# Fitting a nanobody to a helical site on a Rop-like protein

A helical surface that places exposed hydrocarbon beside both kinds of charge asks a binder to cover the nonpolar groups without stranding the charged ones away from water. The target, a Rop-like family nitrogen fixation protein from Mesorhizobium, poses this problem.

Target sequence: MSNLDEMGKKVRKLQLRAAIAKTNLRDLAEDLPVNWTEIEEVAEKTHAVYAELDGAKRELAAMKNSR

Starting nanobody: EVQLVESGGGLVQAGGSLRLSCAASGFTVRLYAMGWYRQAPGKQRVVVASIFDGGIKYYPDSVKGRFTISRDNAKNTVYLQMNSLKPEDTAVYYCAKISLRGDRKTHWGQGTQVTVSS

The target site runs from nonpolar Leu16, Ala19 and Ile20, past basic Lys22 and Arg26, to acidic Asp27, Glu30, Asp31 and Glu38. Numbering is sequential along each chain and follows no antibody scheme. All structures and changes in binding described here come from computation, not experiment. Each mutant is made from, and compared with, the best design so far, called the baseline.

## 1. F52M

With F52M in CDR2, predicted affinity decreases. The binder's Phe52 lies against target Leu16, Ala19 and Ile20, whereas the methionine mutant cannot be placed reliably. A flexible chain may cover this patch less well than a flat ring.

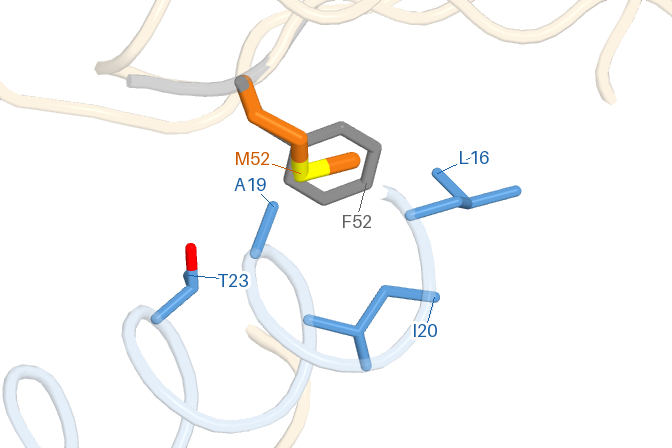
F52M is shown with the old side chain gray, the new one orange, and target Leu16, Ala19, Ile20 and Thr23 blue. These views use one predicted model apiece and draw its polar contacts as dashes; the text counts only contacts that most of the models share.

## 2. F52K

The F52K mutant is a poorer predicted binder. No dependable binding geometry emerges, plausibly because lysine removes the ring and brings a charge to a nonpolar patch.

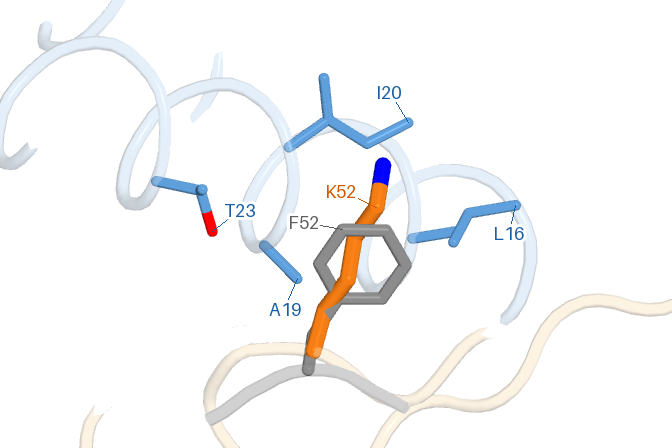
F52K is overlaid on the earlier pose beside target Leu16, Ala19, Ile20 and Thr23.

## 3. A33R/K97Y/R101Y

A33R/K97Y/R101Y is predicted to diminish binding. In the baseline, Ala33 and Lys97 only graze the target, while Arg101 in CDR3 hydrogen-bonds to target Asn24 and pairs with Glu38. The mutant's placement is uncertain, and no single edit can be blamed.

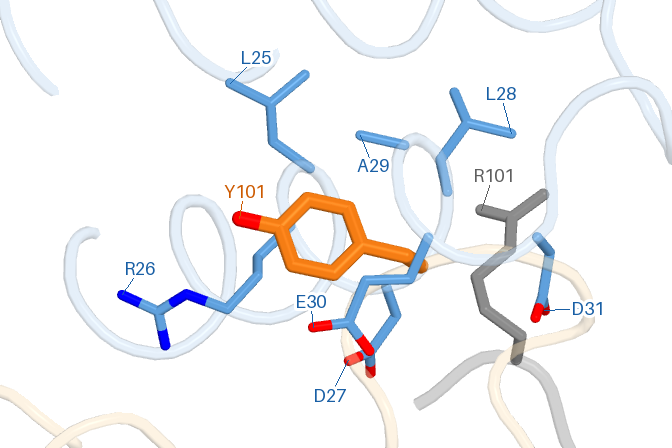
R101Y is superimposed on the earlier pose along target Leu25 through Asp31.

## 4. L31S/A33L/Y58D

Predicted affinity increases greatly with L31S/A33L/Y58D, which becomes the baseline. In CDR1, Leu33 rests against target Thr23, which alanine scarcely reached, and Ser31 retains the backbone hydrogen bond to target Arg26. In CDR2, Asp58 meets target Leu16 as tyrosine did, although nearby Ile56 loses contact with target Ala19. Filling the space over Thr23 is a plausible source of the gain, but the three contributions cannot be separated.

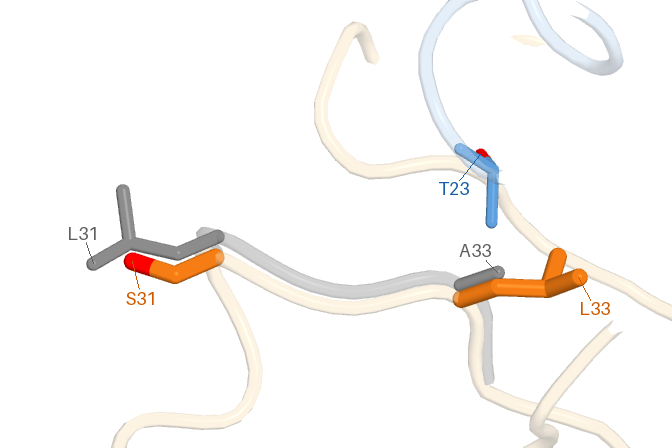
L31S and A33L appear with target Thr23.

## 5. S99R

S99R in CDR3 is predicted to boost binding and is carried forward. Where serine brushed target Asp27, arginine lies along it, hydrogen-bonds to its backbone, and forms salt bridges with Asp27, Glu30 and Asp31. A long cation with several hydrogen-bond donors seems well suited to these clustered carboxylates. The binder's Arg104 also replaces Lys105 as a partner of target Asp31.

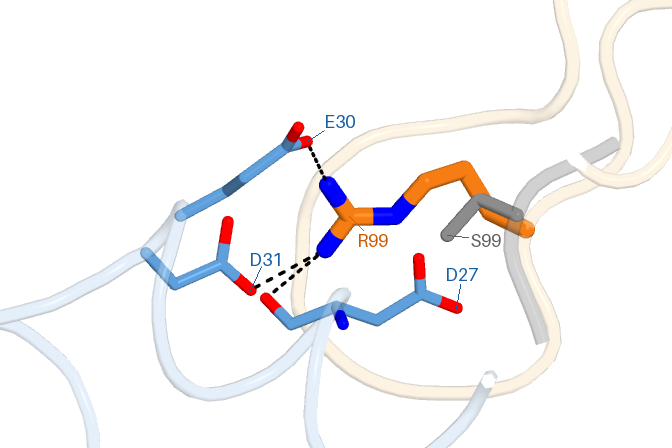
S99R is drawn with target Asp27, Glu30 and Asp31.

## 6. S31K/G102L

S31K/G102L gives a poorer predicted binder. Lys31 keeps the backbone bond to target Arg26 but may suffer from the neighboring positive charge. Leu102 finds no lasting contact where glycine skimmed target Asp31 and Asn35, and Arg99 loses its bridge to target Glu30. Either edit could be responsible.

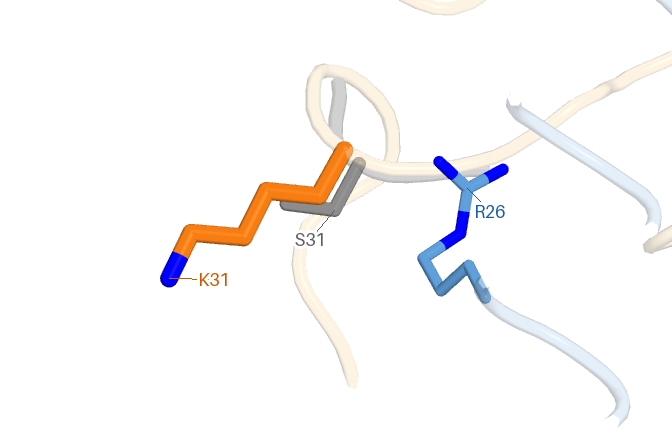
S31K is shown beside target Arg26.

## 7. D53Y/I56Y/R104Y

Under D53Y/I56Y/R104Y, predicted affinity decreases. Tyr53 still touches target Lys22 but lacks aspartate's salt bridges to Lys22 and Arg26. Tyr56 meets the same target residues as isoleucine, Gln15 and Leu16, while Tyr104 cedes target Asp31 to the binder's Lys105. Lost charge pairing is a likely cost.

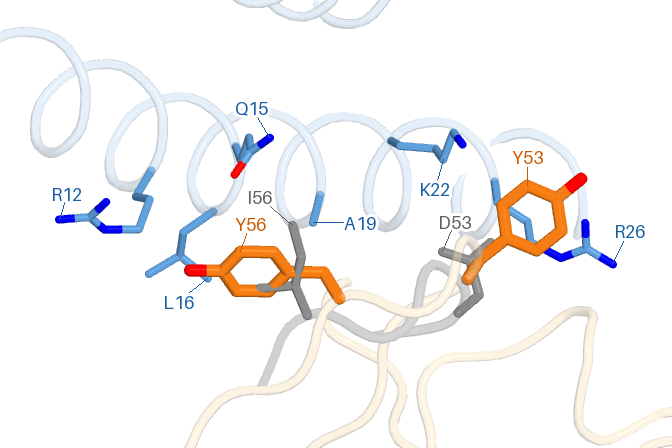
I56Y and D53Y appear with target residues including Gln15, Leu16, Lys22 and Arg26.

## 8. D58W/R101L/D103L

D58W/R101L/D103L leaves predicted affinity about the same, so the baseline stands. Leu101 gives up arginine's links to target Asn24 and Glu38, but nestles against Asp27 and Leu28 and bonds to Asp27 through its backbone. Trp58 hardly reaches target Leu16, and Leu103 has no stable partner. New packing may offset the lost polar contacts.

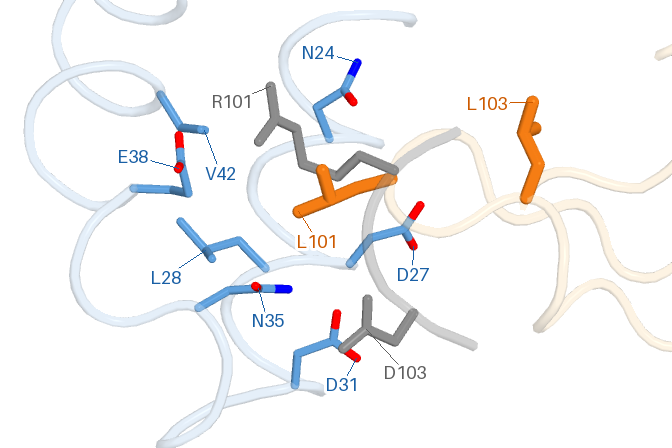
R101L and D103L are shown with target residues including Asn24, Asp27, Leu28 and Glu38.

## 9. F52I

F52I is predicted to diminish binding sharply. The ring that spanned target Leu16, Ala19 and Ile20 is gone, and no trustworthy pose remains. Together with the methionine result, this suggests that hydrophobicity alone is insufficient here.

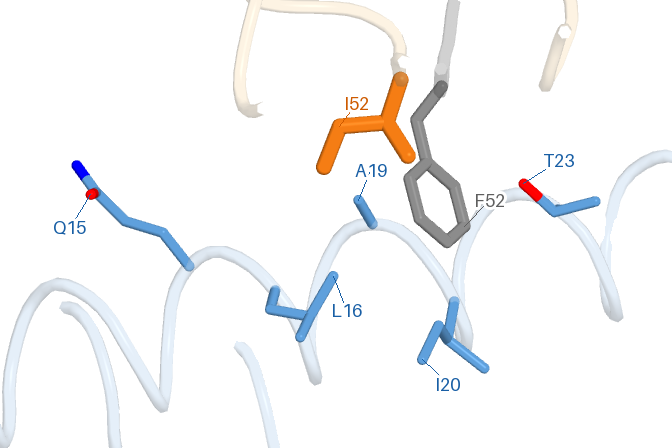
F52I is overlaid on target Gln15, Leu16, Ala19, Ile20 and Thr23.

## 10. K57T/G102N

The K57T/G102N mutant is a better predicted binder and becomes the baseline. Neither Thr57 in CDR2 nor Asn102 in CDR3 holds a persistent target contact. The binder's Arg101 trades its hydrogen bond to target Asn24 for a backbone bond to Asp27, and Lys105 takes over target Asp31 from Arg104. An effect on loop shape is possible, but the contacts do not explain the gain.

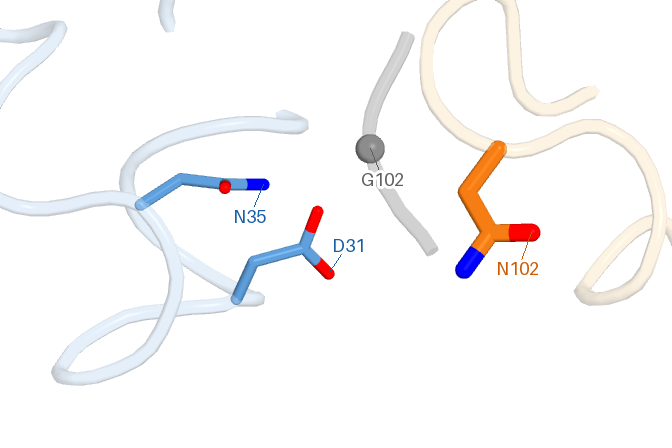
G102N is drawn with target Asp31 and Asn35.

## 11. Y32P/D53S/R99Y

Predicted affinity decreases steeply with Y32P/D53S/R99Y. Pro32 loses tyrosine's packing against target Arg26 and Glu30, along with its hydrogen bond to Glu30. Ser53 hydrogen-bonds to target Lys22, and Tyr99 to target Asp27 and Asp31, but neither can form salt bridges. Neutral groups may be weak substitutes at these charged patches, and proline may also distort CDR1.

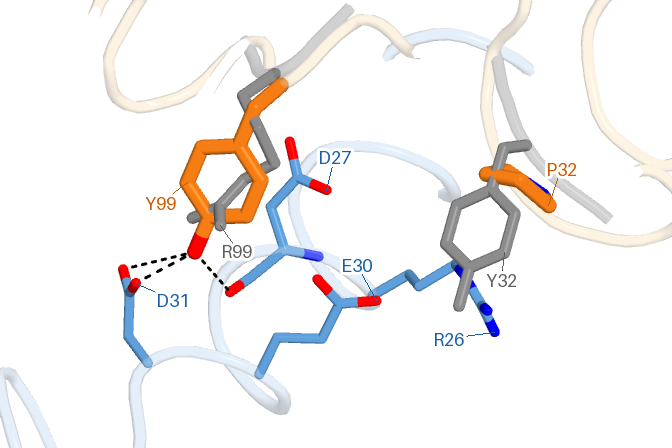
R99Y and Y32P appear with target Arg26, Asp27, Glu30 and Asp31.

## 12. S31L/L100I

S31L/L100I makes a far poorer predicted binder. The baseline's Leu100 covers target Ile20 and Thr23 while its backbone bonds to Asp27; the mutant has no reliable placement. Branching nearer the backbone may spoil that fit, although restoring Leu31 could also undo part of the earlier gain.

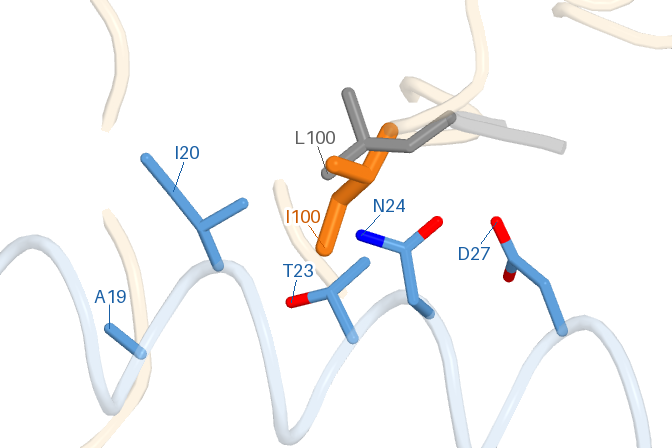
L100I is laid onto the earlier pose near target Ile20, Thr23 and Asp27.

## 13. F52Y/R101S

F52Y/R101S is predicted to diminish binding. Tyr52 preserves the ring's contacts with the nonpolar patch. Ser101 only grazes target Asn24 and Asp27, losing Leu28 and Glu38. The contacts point to serine, which lacks both arginine's charge and leucine's bulk, but a cost from the tyrosine hydroxyl cannot be excluded.

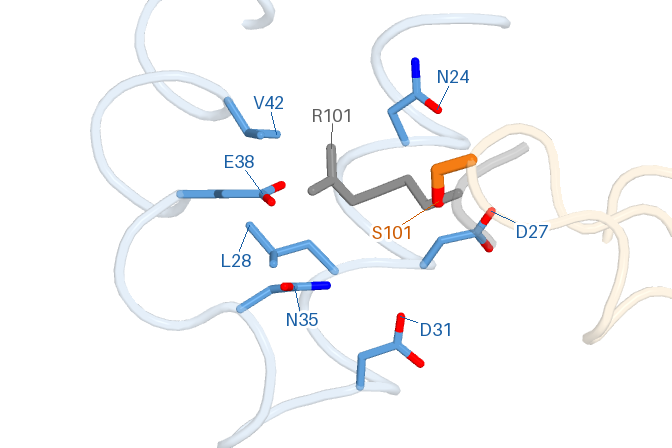
R101S is shown with target residues including Asn24, Asp27, Leu28 and Glu38.

## 14. S31D/I56V/R99S

With S31D/I56V/R99S, predicted affinity decreases. Asp31 on the binder keeps the backbone bond to target Arg26, and Val56 touches target Ala19 as well as Leu16. Ser99 abandons the salt bridges to the acidic cluster, probably the main loss, since the reverse edit helped on its own.

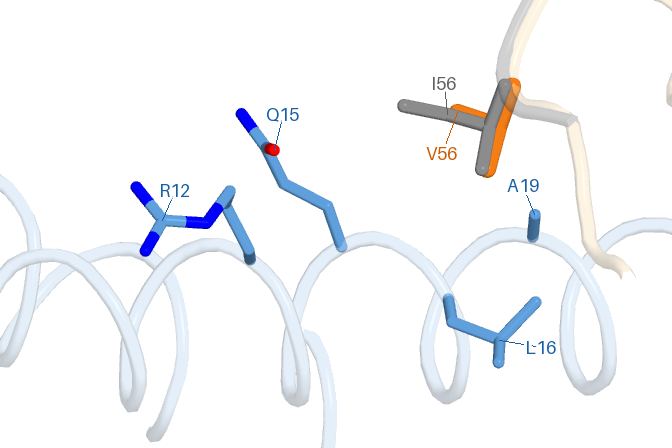
I56V is drawn with target Arg12, Gln15, Leu16 and Ala19.

## 15. D58G

D58G yields a poorer predicted binder. Glycine loses aspartate's contact with target Leu16. Because the Trp58 mutant held level with little of that contact, added backbone flexibility may also matter.

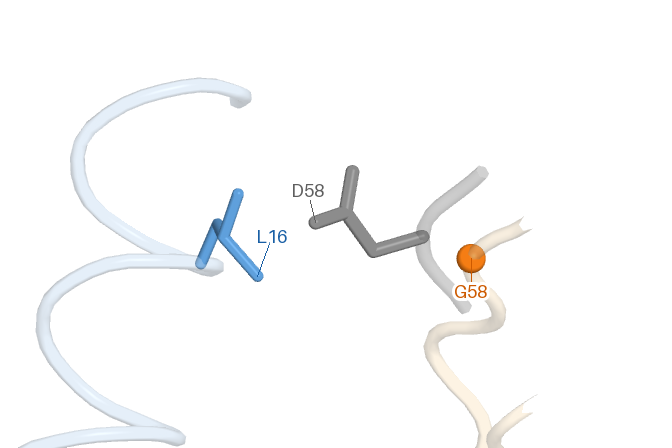
D58G appears beside target Leu16.

## 16. R99G/L100K

R99G/L100K is predicted to diminish binding greatly. Gly99 cannot pair with the target's acids, Lys100 holds none of leucine's contacts with target Ile20, Thr23 and Asp27, and the nanobody adopts a different pose. Removing adjacent ionic and nonpolar anchors probably dislodges CDR3.

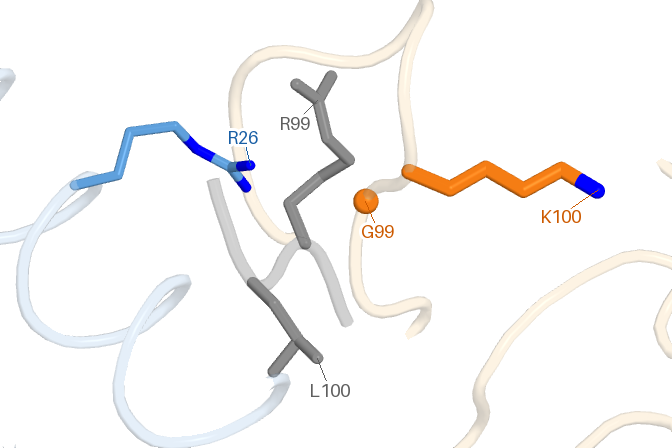
R99G and L100K are shown with target Arg26, the old binder laid onto the new pose.

## What the target asks of a binder

The best design overall carries L31S/A33L/K57T/Y58D/S99R/G102N. It is a far better predicted binder than the start, with moderate confidence in its modelled interface.

Final sequence: EVQLVESGGGLVQAGGSLRLSCAASGFTVRSYLMGWYRQAPGKQRVVVASIFDGGITDYPDSVKGRFTISRDNAKNTVYLQMNSLKPEDTAVYYCAKIRLRNDRKTHWGQGTQVTVSS

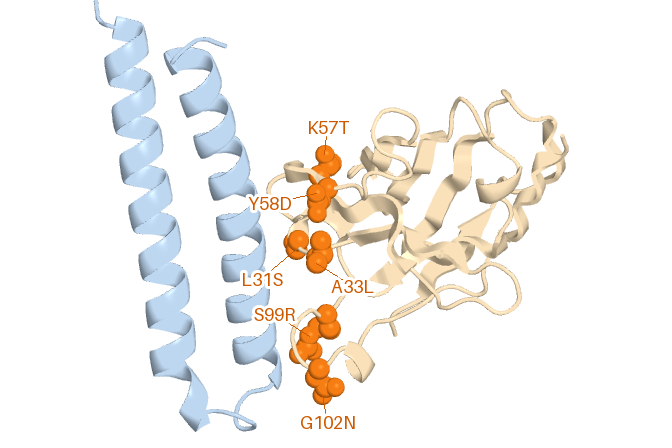
The final complex shows the target in pale blue and the binder in pale orange, with side chains changed from the start as orange spheres.

The predictions favor nonpolar cover for the target's Leu16 to Thr23 stretch: an aromatic ring at binder position 52, supported by Leu33 and Leu100. They also favor complementary charges, with the binder's Asp53 facing Lys22 and Arg26, and its Arg99 facing Asp27, Glu30 and Asp31. Tyr32 spans target Arg26 and Glu30, while position 101 appears to suit arginine or leucine, either of which can reach target Leu28. Ser31, Thr57, Asp58 and Asn102 belong to favorable combinations, though their separate shares in those gains are unresolved.

The predictions disfavor methionine, lysine or isoleucine at 52, glycine at 58, and combinations that replace Leu100 or remove the charge at 53 or 99.